The target was a phage tail assembly protein from Pseudomonadota, or possibly one domain of it.

Target sequence: MESHMQEHTWLRQQGDNVTITLSRPESFNGVKTNQLQLRAPTVRDMRGAQKLHPNDAEDRELALFASLAQVAPSDLEQLKLSDYHRLQEGYFRLVSDAGAEPTPVADTGAPAGE

Starting minibinder: GPRPLTEAERAELEEILREIRAAVERGESTEALRQRFREASREPLFGGAPLSAEFQALLREYLRLTQ

Backbone model:
Amino acid sequence: MESHMQEHTWLRQQGDNVTITLSRPESFNGVKTNQLQLRAPTVRDMRGAQKLHPNDAEDRELALFASLAQVAPSDLEQLKLSDYHRLQEGYFRLVSDAGAEPTPVADTGAPAGE
Amino acid sequence: GPRPLTEAERAELEEILREIRAAVERGESTEALRQRFREASREPLFGGAPLSAEFQALLREYLRLTQ
Repeated sequence: MESHMQEHTWLRQQGDNVTITLSRPESFNGVKTNQLQLRAPTVRDMRGAQKLHPNDAEDRELALFASLAQVAPSDLEQLKLSDYHRLQEGYFRLVSDAGAEPTPVADTGAPAGE
Repeated sequence: GPRPLTEAERAELEEILREIRAAVERGESTEALRQRFREASREPLFGGAPLSAEFQALLREYLRLTQ
């Protein structure tokens, strides 16, 4: 089944990661690139962001994205707002499937051994 | 455990999804509504607890409607 009903040319999901293409190159950790990769967050990631910024969900979001992308929060603050929105959309992709449905990949061990 | 949505959060997210659905059916832009959805999702997403199944279902509907 192909899921091309809608597609962002700047968003690619590969397993537990999304790669976001930015509209222009930006500097991250002193390296200029037009791509960021976010990994799926863990419970530890969520708790860490909460601990750093207990009173501000926007700051928690920024800190979490920085951690998932392995960049500094200040590096993300330079993004065009539209590029930051790309990160938010990618994040929705990462968290929408994580706890919703079991994967049928473990079906080979129960019936008939097929 | 998972953080349940408040009544206000659920009502707002469901209203936004209804508006997105209507905009899609009419072939209208959803950009402003997507911005509203991202803003309304911030507390459920980043409040430090696992996401509830209810909220994840709303996220999947959002993604289905917007691509």

Every structure and outcome here was computed, and none was measured in an experiment.

## Binder positions 37 and 42

The binder bearing F37Y/R42Y was predicted to stick to the target far worse than the starting design. Both swaps sat in its second helix. Tyr37 rested against the target's Phe92, just as Phe37 had. Arg42 had lain along the target's Ala57 and Glu58 and formed a salt bridge with Glu61. Tyrosine reached all three but offered no positive charge. The missing bridge was the obvious suspect, though this pair alone could not prove it. The start remained the working design.

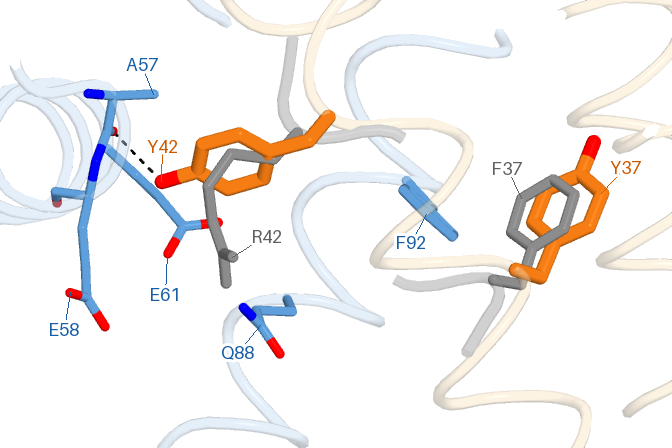
R42Y and F37Y near the target's Glu58, Glu61 and Phe92, with old side chains gray, new ones orange and target residues blue. Dashes in these pictures mark polar contacts in a single prediction; the description keeps to bonds found in a majority of the models.

## Binder positions 35 and 45

Variant Q35R/L45H came out as strongly affinity-lowering in the prediction. In the second helix, Gln35 had hydrogen-bonded to the target's His85, and Leu45 had leaned on its Tyr91 and Phe92. The variant could not be placed reliably, so we had no new contacts to read. A polar histidine may have suited those rings poorly, or arginine may have been a bad partner for His85. Neither swap was kept.

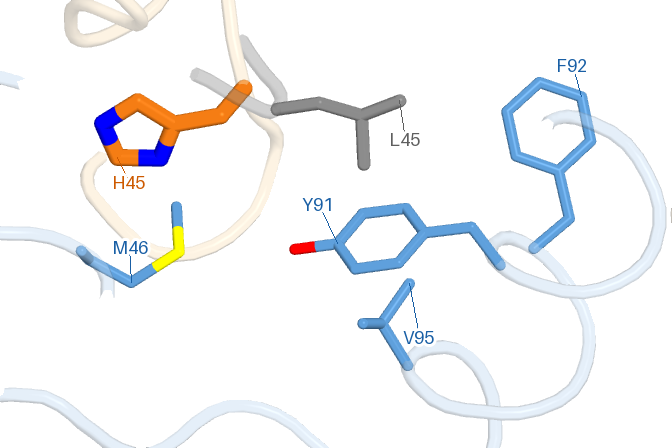
L45H laid onto the earlier design's pose, beside the target's Met46, Tyr91, Phe92 and Val95.

## Binder position 63

L63P probably impaired binding severely, according to the model, and was dropped. Leu63, in the third helix, had nestled against the target's Phe92 and Arg93. With proline there, no dependable pose emerged. Proline lacks the backbone hydrogen that a helix needs, so it may have distorted the helix as well as removing leucine's hydrophobic reach.

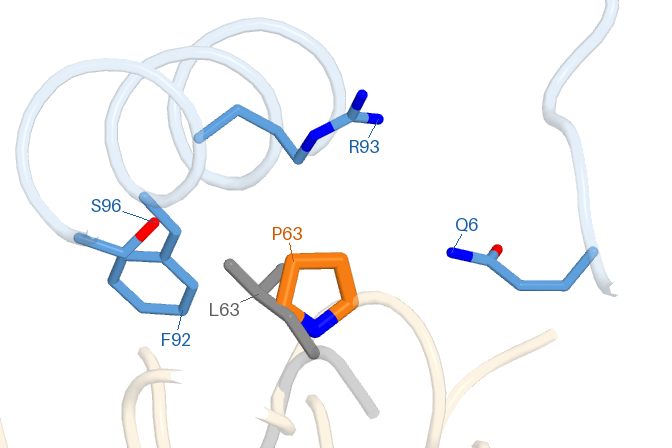
L63P laid onto the earlier design's pose, near the target's Phe92, Arg93 and Ser96.

## Binder position 59

The predicted effect of L59F on target engagement was a steep drop from the working design. One turn earlier in the third helix, Leu59 had touched the target's Phe92 and Ser96. Phenylalanine was hydrophobic too, yet it left the binder's placement uncertain. Perhaps a broad, rigid ring could not fit where leucine had. Leucine stayed.

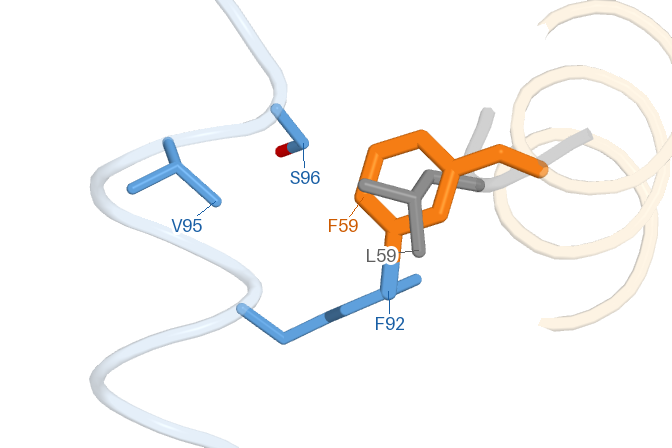
L59F beside the target's Phe92, Val95 and Ser96.

## Binder positions 46 and 62

Relative to the working design, F46T/Y62I made a much poorer predicted binder, and it was set aside. Phe46, at the end of the second helix, had spread across the target's Glu61, Leu64, Phe65 and Tyr91. Threonine still hydrogen-bonded to the target's Arg60 and touched Glu61, but fell short of the hydrophobic residues. In the third helix, Tyr62 had hydrogen-bonded to the target's Glu89 and covered Phe92, which isoleucine only grazed.

The binder's Arg38 and Ser41 also came away from Phe92. Small gains by its Arg42 and Leu45 apparently could not make up for two lost rings, though we could not say which ring mattered more.

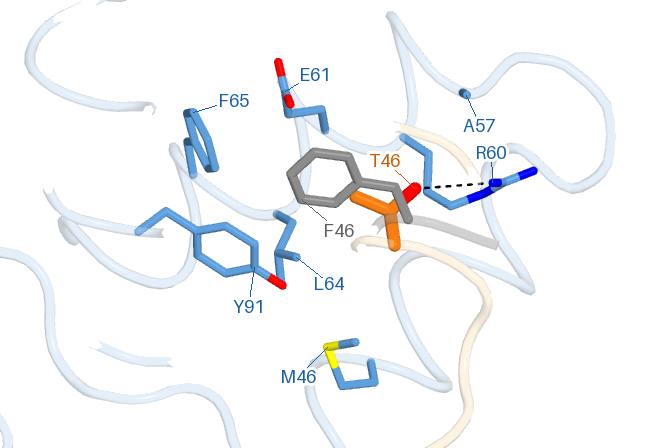
F46T among the target's Arg60, Glu61, Leu64, Phe65 and Tyr91.

## Binder position 44

For P44I, the computed verdict was beneficial, and this variant became the working design. Neither proline nor isoleucine at this second-helix position held a steady contact with the target. Elsewhere, the binder's Leu59 picked up the target's Val95 while its Ser41 lost Phe92, a trade that hardly explained the gain. Removing a proline may have steadied the stretch of helix that presents Leu45 and Phe46.

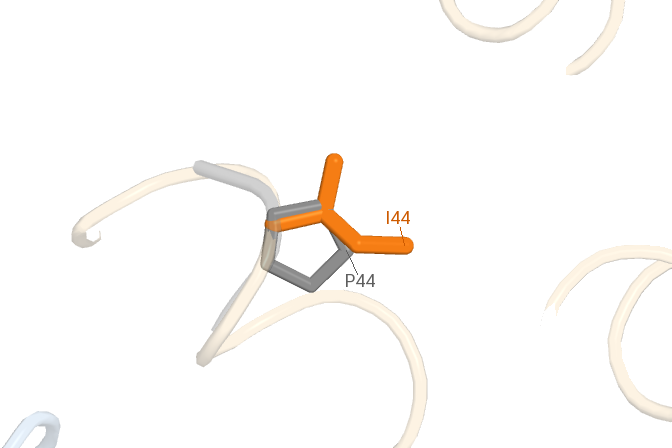
P44I, with no target residue close enough to be drawn.

## Binder position 63 with lysine

The binder bearing L63K was expected to hold the target far less well than the working design. Lysine gave up leucine's third-helix contacts with the target's Phe92 and Arg93, lying against Ser96 and forming a salt bridge with Asp97 instead. The binder's Ser41, Leu45 and Gln56 gained contacts, but its Gln35 and Arg38 lost their hydrogen bonds to the target's His85. A new charge pair seemed a poor exchange for hydrophobic cover, and the swap was not kept.

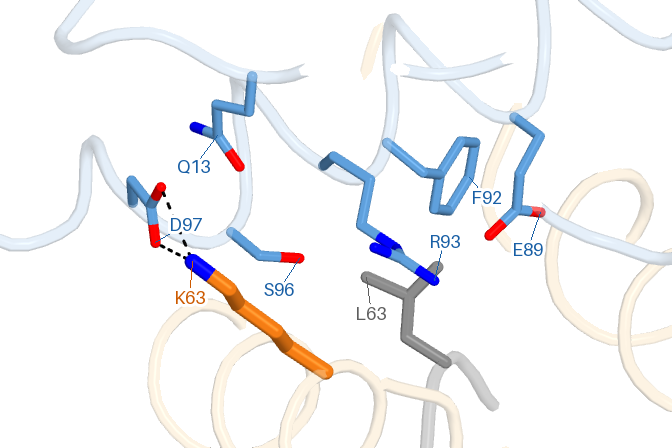
L63K near the target's Phe92, Arg93, Ser96 and Asp97.

## Binder positions 60 and 62

Variant R60Q/Y62V was classed as sharply affinity-lowering by the calculation and went no further. Both swaps were in the third helix. The binder's Arg60 had hydrogen-bonded to the backbone of the target's Ser96, whereas glutamine rested on Asp97 and Ala98. Valine kept none of Tyr62's hold on the target's Glu89 and Phe92, and the hydrogen bonds to His85 disappeared again. This was another large loss involving a smaller residue at 62, which pointed toward the tyrosine without isolating it.

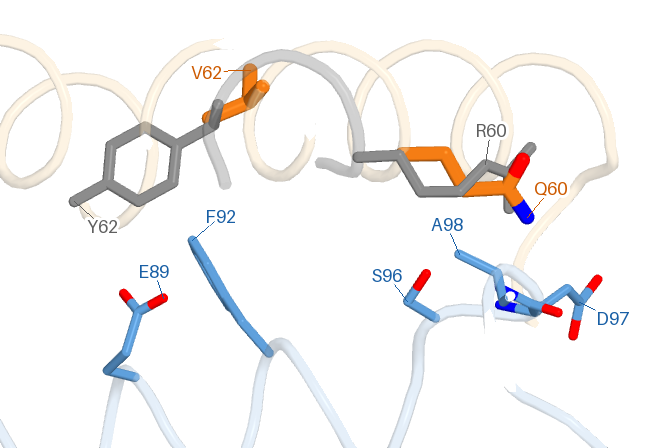
R60Q and Y62V near the target's Glu89, Phe92, Ser96, Asp97 and Ala98.

## Binder positions 47 and 51

G47E/L51M probably made little difference to predicted binding. Both positions lay in the loop between the second and third helices. Glutamate, like glycine, only brushed the target's Gln50 and Arg60, and methionine took over leucine's contact with Val95, one flexible hydrophobic chain for another. The binder's Gln56 and Arg60 gained polar links to the target's Asp97 with no evident payoff. The working design stayed as it was.

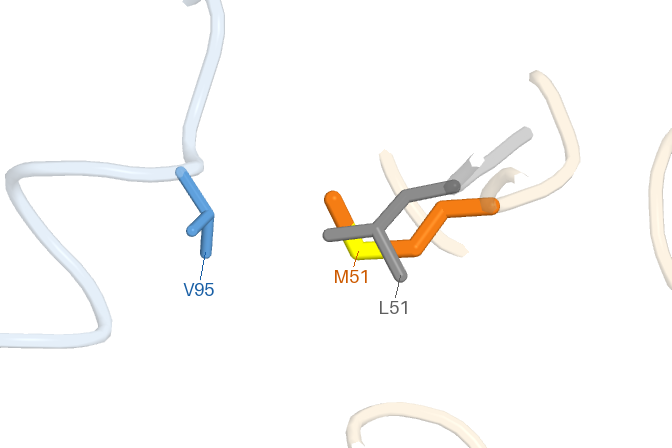
L51M beside the target's Val95.

## Binder positions 38 and 62

With R38N/Y62E, modelled target engagement fell far below that of the working design, and no trustworthy pose was found. Arg38, in the second helix, had hydrogen-bonded to the target's His85 and Gln88, lain against Phe92 and formed a salt bridge with Glu89. Tyr62 had held Glu89 and Phe92 from the third helix. Asparagine was probably too short to span those partners, and glutamate would have put a negative charge near Glu89. Either could have been costly, and both were discarded.

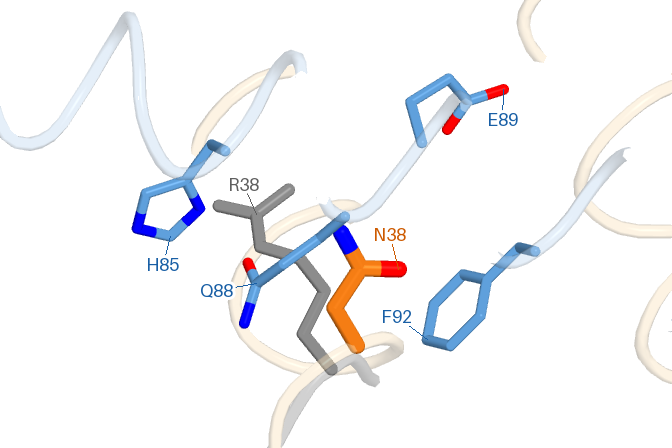
R38N near the target's His85, Gln88, Glu89 and Phe92.

## Binder position 63 with alanine

Compared with the working design, L63A gave a far weaker binder in the model, so leucine stayed. Where Leu63 had pressed on the target's Phe92 and Arg93, alanine just skimmed Arg93 and Ser96. The binder's Ser41 regained Phe92, but the hydrogen bonds to His85 and the contact between Leu51 and the target's Val95 were lost. Alanine is uncharged and comfortable in a helix, so this was a cleaner test than proline or lysine. Together, the three suggested that leucine's hydrophobic bulk helped seat the whole interface.

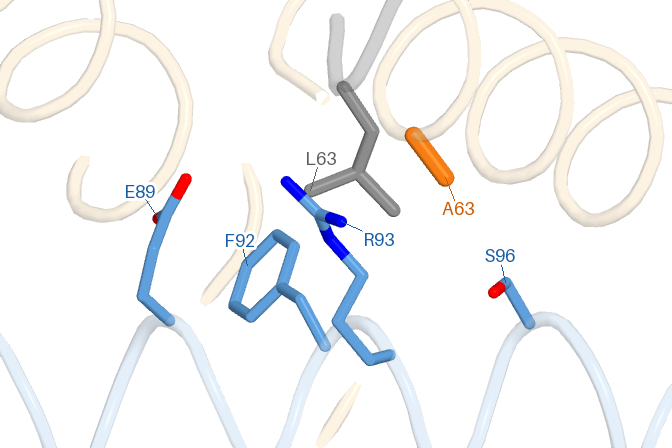
L63A near the target's Phe92, Arg93 and Ser96.

## Binder positions 34 and 59

The computed verdict on R34F/L59R was heavily detrimental, and neither swap was adopted. Arg34, in the second helix, had made only glancing contact with the target's Glu89. Leu59, in the third, had by now been lying against Phe92, Val95 and Ser96. The variant found no convincing position on the target. Forcing a long, charged side chain into that largely hydrophobic spot was a plausible cause, although R34F may have contributed.

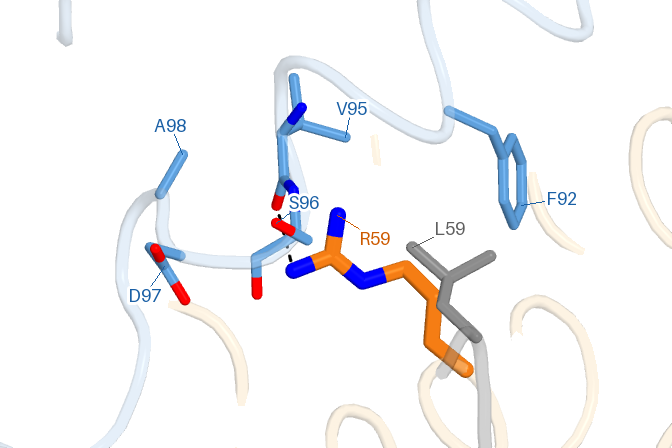
L59R near the target's Phe92, Val95, Ser96 and Asp97.

## Binder positions 38 and 60

The binder bearing R38W/R60V was predicted to stick better than the working design, and took its place. In the second helix, tryptophan gave up arginine's links to the target's His85 and Glu89. It kept contact with Gln88 and Phe92, reached Phe65 and Tyr91, and hydrogen-bonded to Glu61. An indole suited that setting, with a broad face for aromatic neighbors and an NH for the carboxylate.

In the third helix, Val60 traded arginine's hold on the target's Ser96 for contact with Asp97 and Ala98. The binder's Gln35, Ser41 and Gln56 added contacts, while its Phe46 let go of Phe65. Tryptophan offered the more persuasive explanation, but the credit belonged to the pair.

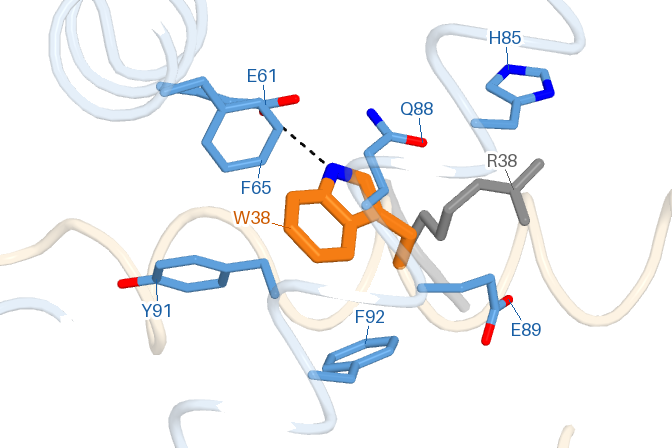
R38W among the target's Glu61, Phe65, Gln88, Tyr91 and Phe92.

## Binder position 37

Variant F37Y was predicted to be affinity-preserving and was not carried forward. Either ring at this second-helix position lay against the target's Phe92, and the added hydroxyl found no partner there. That shifted suspicion for the first variant's large loss toward R42Y, although the surrounding design had changed since then.

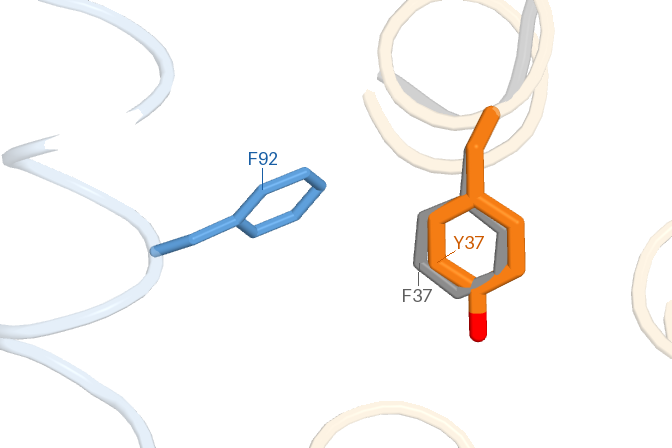
F37Y beside the target's Phe92.

## Binder positions 38 and 64

W38K/R64F probably weakened binding greatly, by the model's estimate, and was left behind. Lys38, in the second helix, formed a salt bridge with the target's Glu89, hydrogen-bonded to the backbone of His85 and still touched Gln88 and Phe92. It lost tryptophan's contacts with Glu61, Phe65 and Tyr91, although the binder's Phe46 recovered Phe65. In the third helix, Arg64 had scarcely reached the target's Met5, and phenylalanine made no lasting contact. Losing the indole was the likelier cause, but it was not tested alone.

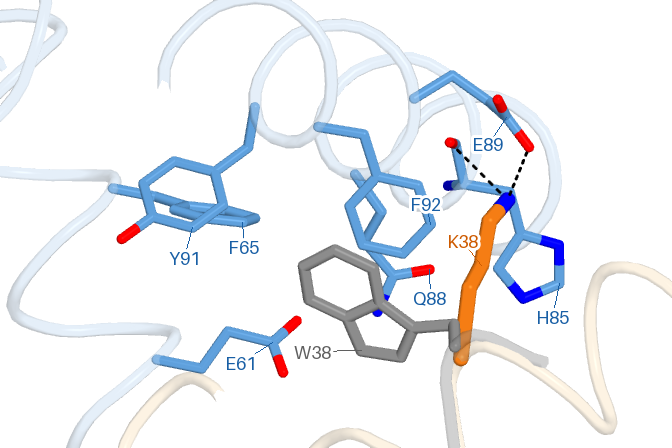
W38K among the target's Glu61, Phe65, His85, Glu89, Tyr91 and Phe92.

## Binder position 42

The effect of R42F was a plain reduction in predicted engagement relative to the working design. Arg42, in the second helix, had formed salt bridges with the target's Glu58 and Glu61. Phenylalanine touched Ala57 and Glu61 but could pair with neither charge. As with tyrosine earlier, a neutral ring seemed a poor match for this acidic patch, so arginine stayed.

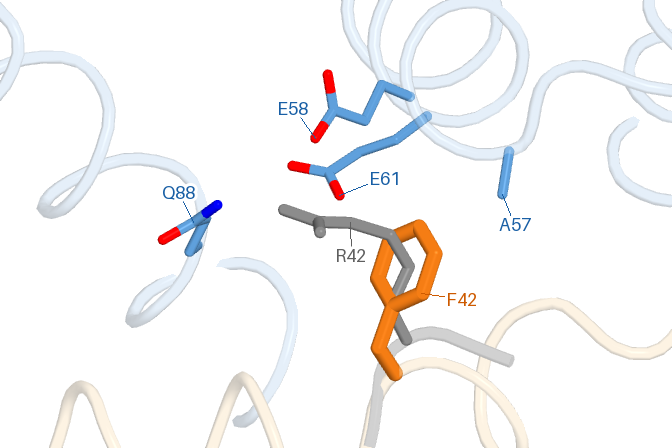
R42F near the target's Ala57, Glu58 and Glu61.

## What the predictions favored

The best design carried R38W/P44I/R60V and was predicted to bind far better than the start, with a confidently modelled interface.

Final sequence: GPRPLTEAERAELEEILREIRAAVERGESTEALRQRFWEASREILFGGAPLSAEFQALLVEYLRLTQ

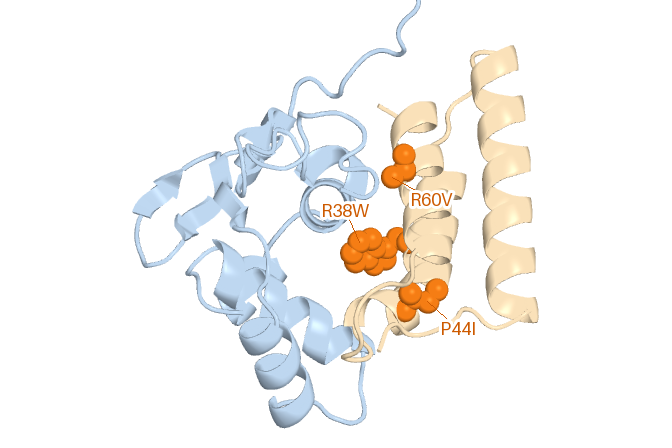
The whole final complex, with the target pale blue, the binder pale orange and side chains that differ from the start as orange spheres.

The predictions favored hydrophobic cover around the target's Phe92 and its neighbors, supplied by the binder's Phe37, Trp38, Leu45, Phe46, Leu59 and Tyr62, with Leu63 against the target's Arg93. Leucine was preferred at 59 and 63, where even single swaps were very costly. Paired swaps supported large aromatic side chains at 38, 46 and 62 less directly. Around that core, the model favored a positive charge at binder position 42 for the target's Glu58 and Glu61, and retained hydrogen bonds from Gln35 to His85 and from Tyr62 to Glu89.

Isoleucine was preferred to proline at binder position 44, away from the target, and valine at 60 was favored in company with Trp38. Position 37 tolerated tyrosine, and the loop tolerated G47E/L51M. The changes to avoid, on these predictions, were shrinking or charging the hydrophobic core, putting a bulky ring at 59, placing proline in the contact helices, and replacing Arg42 with a neutral ring.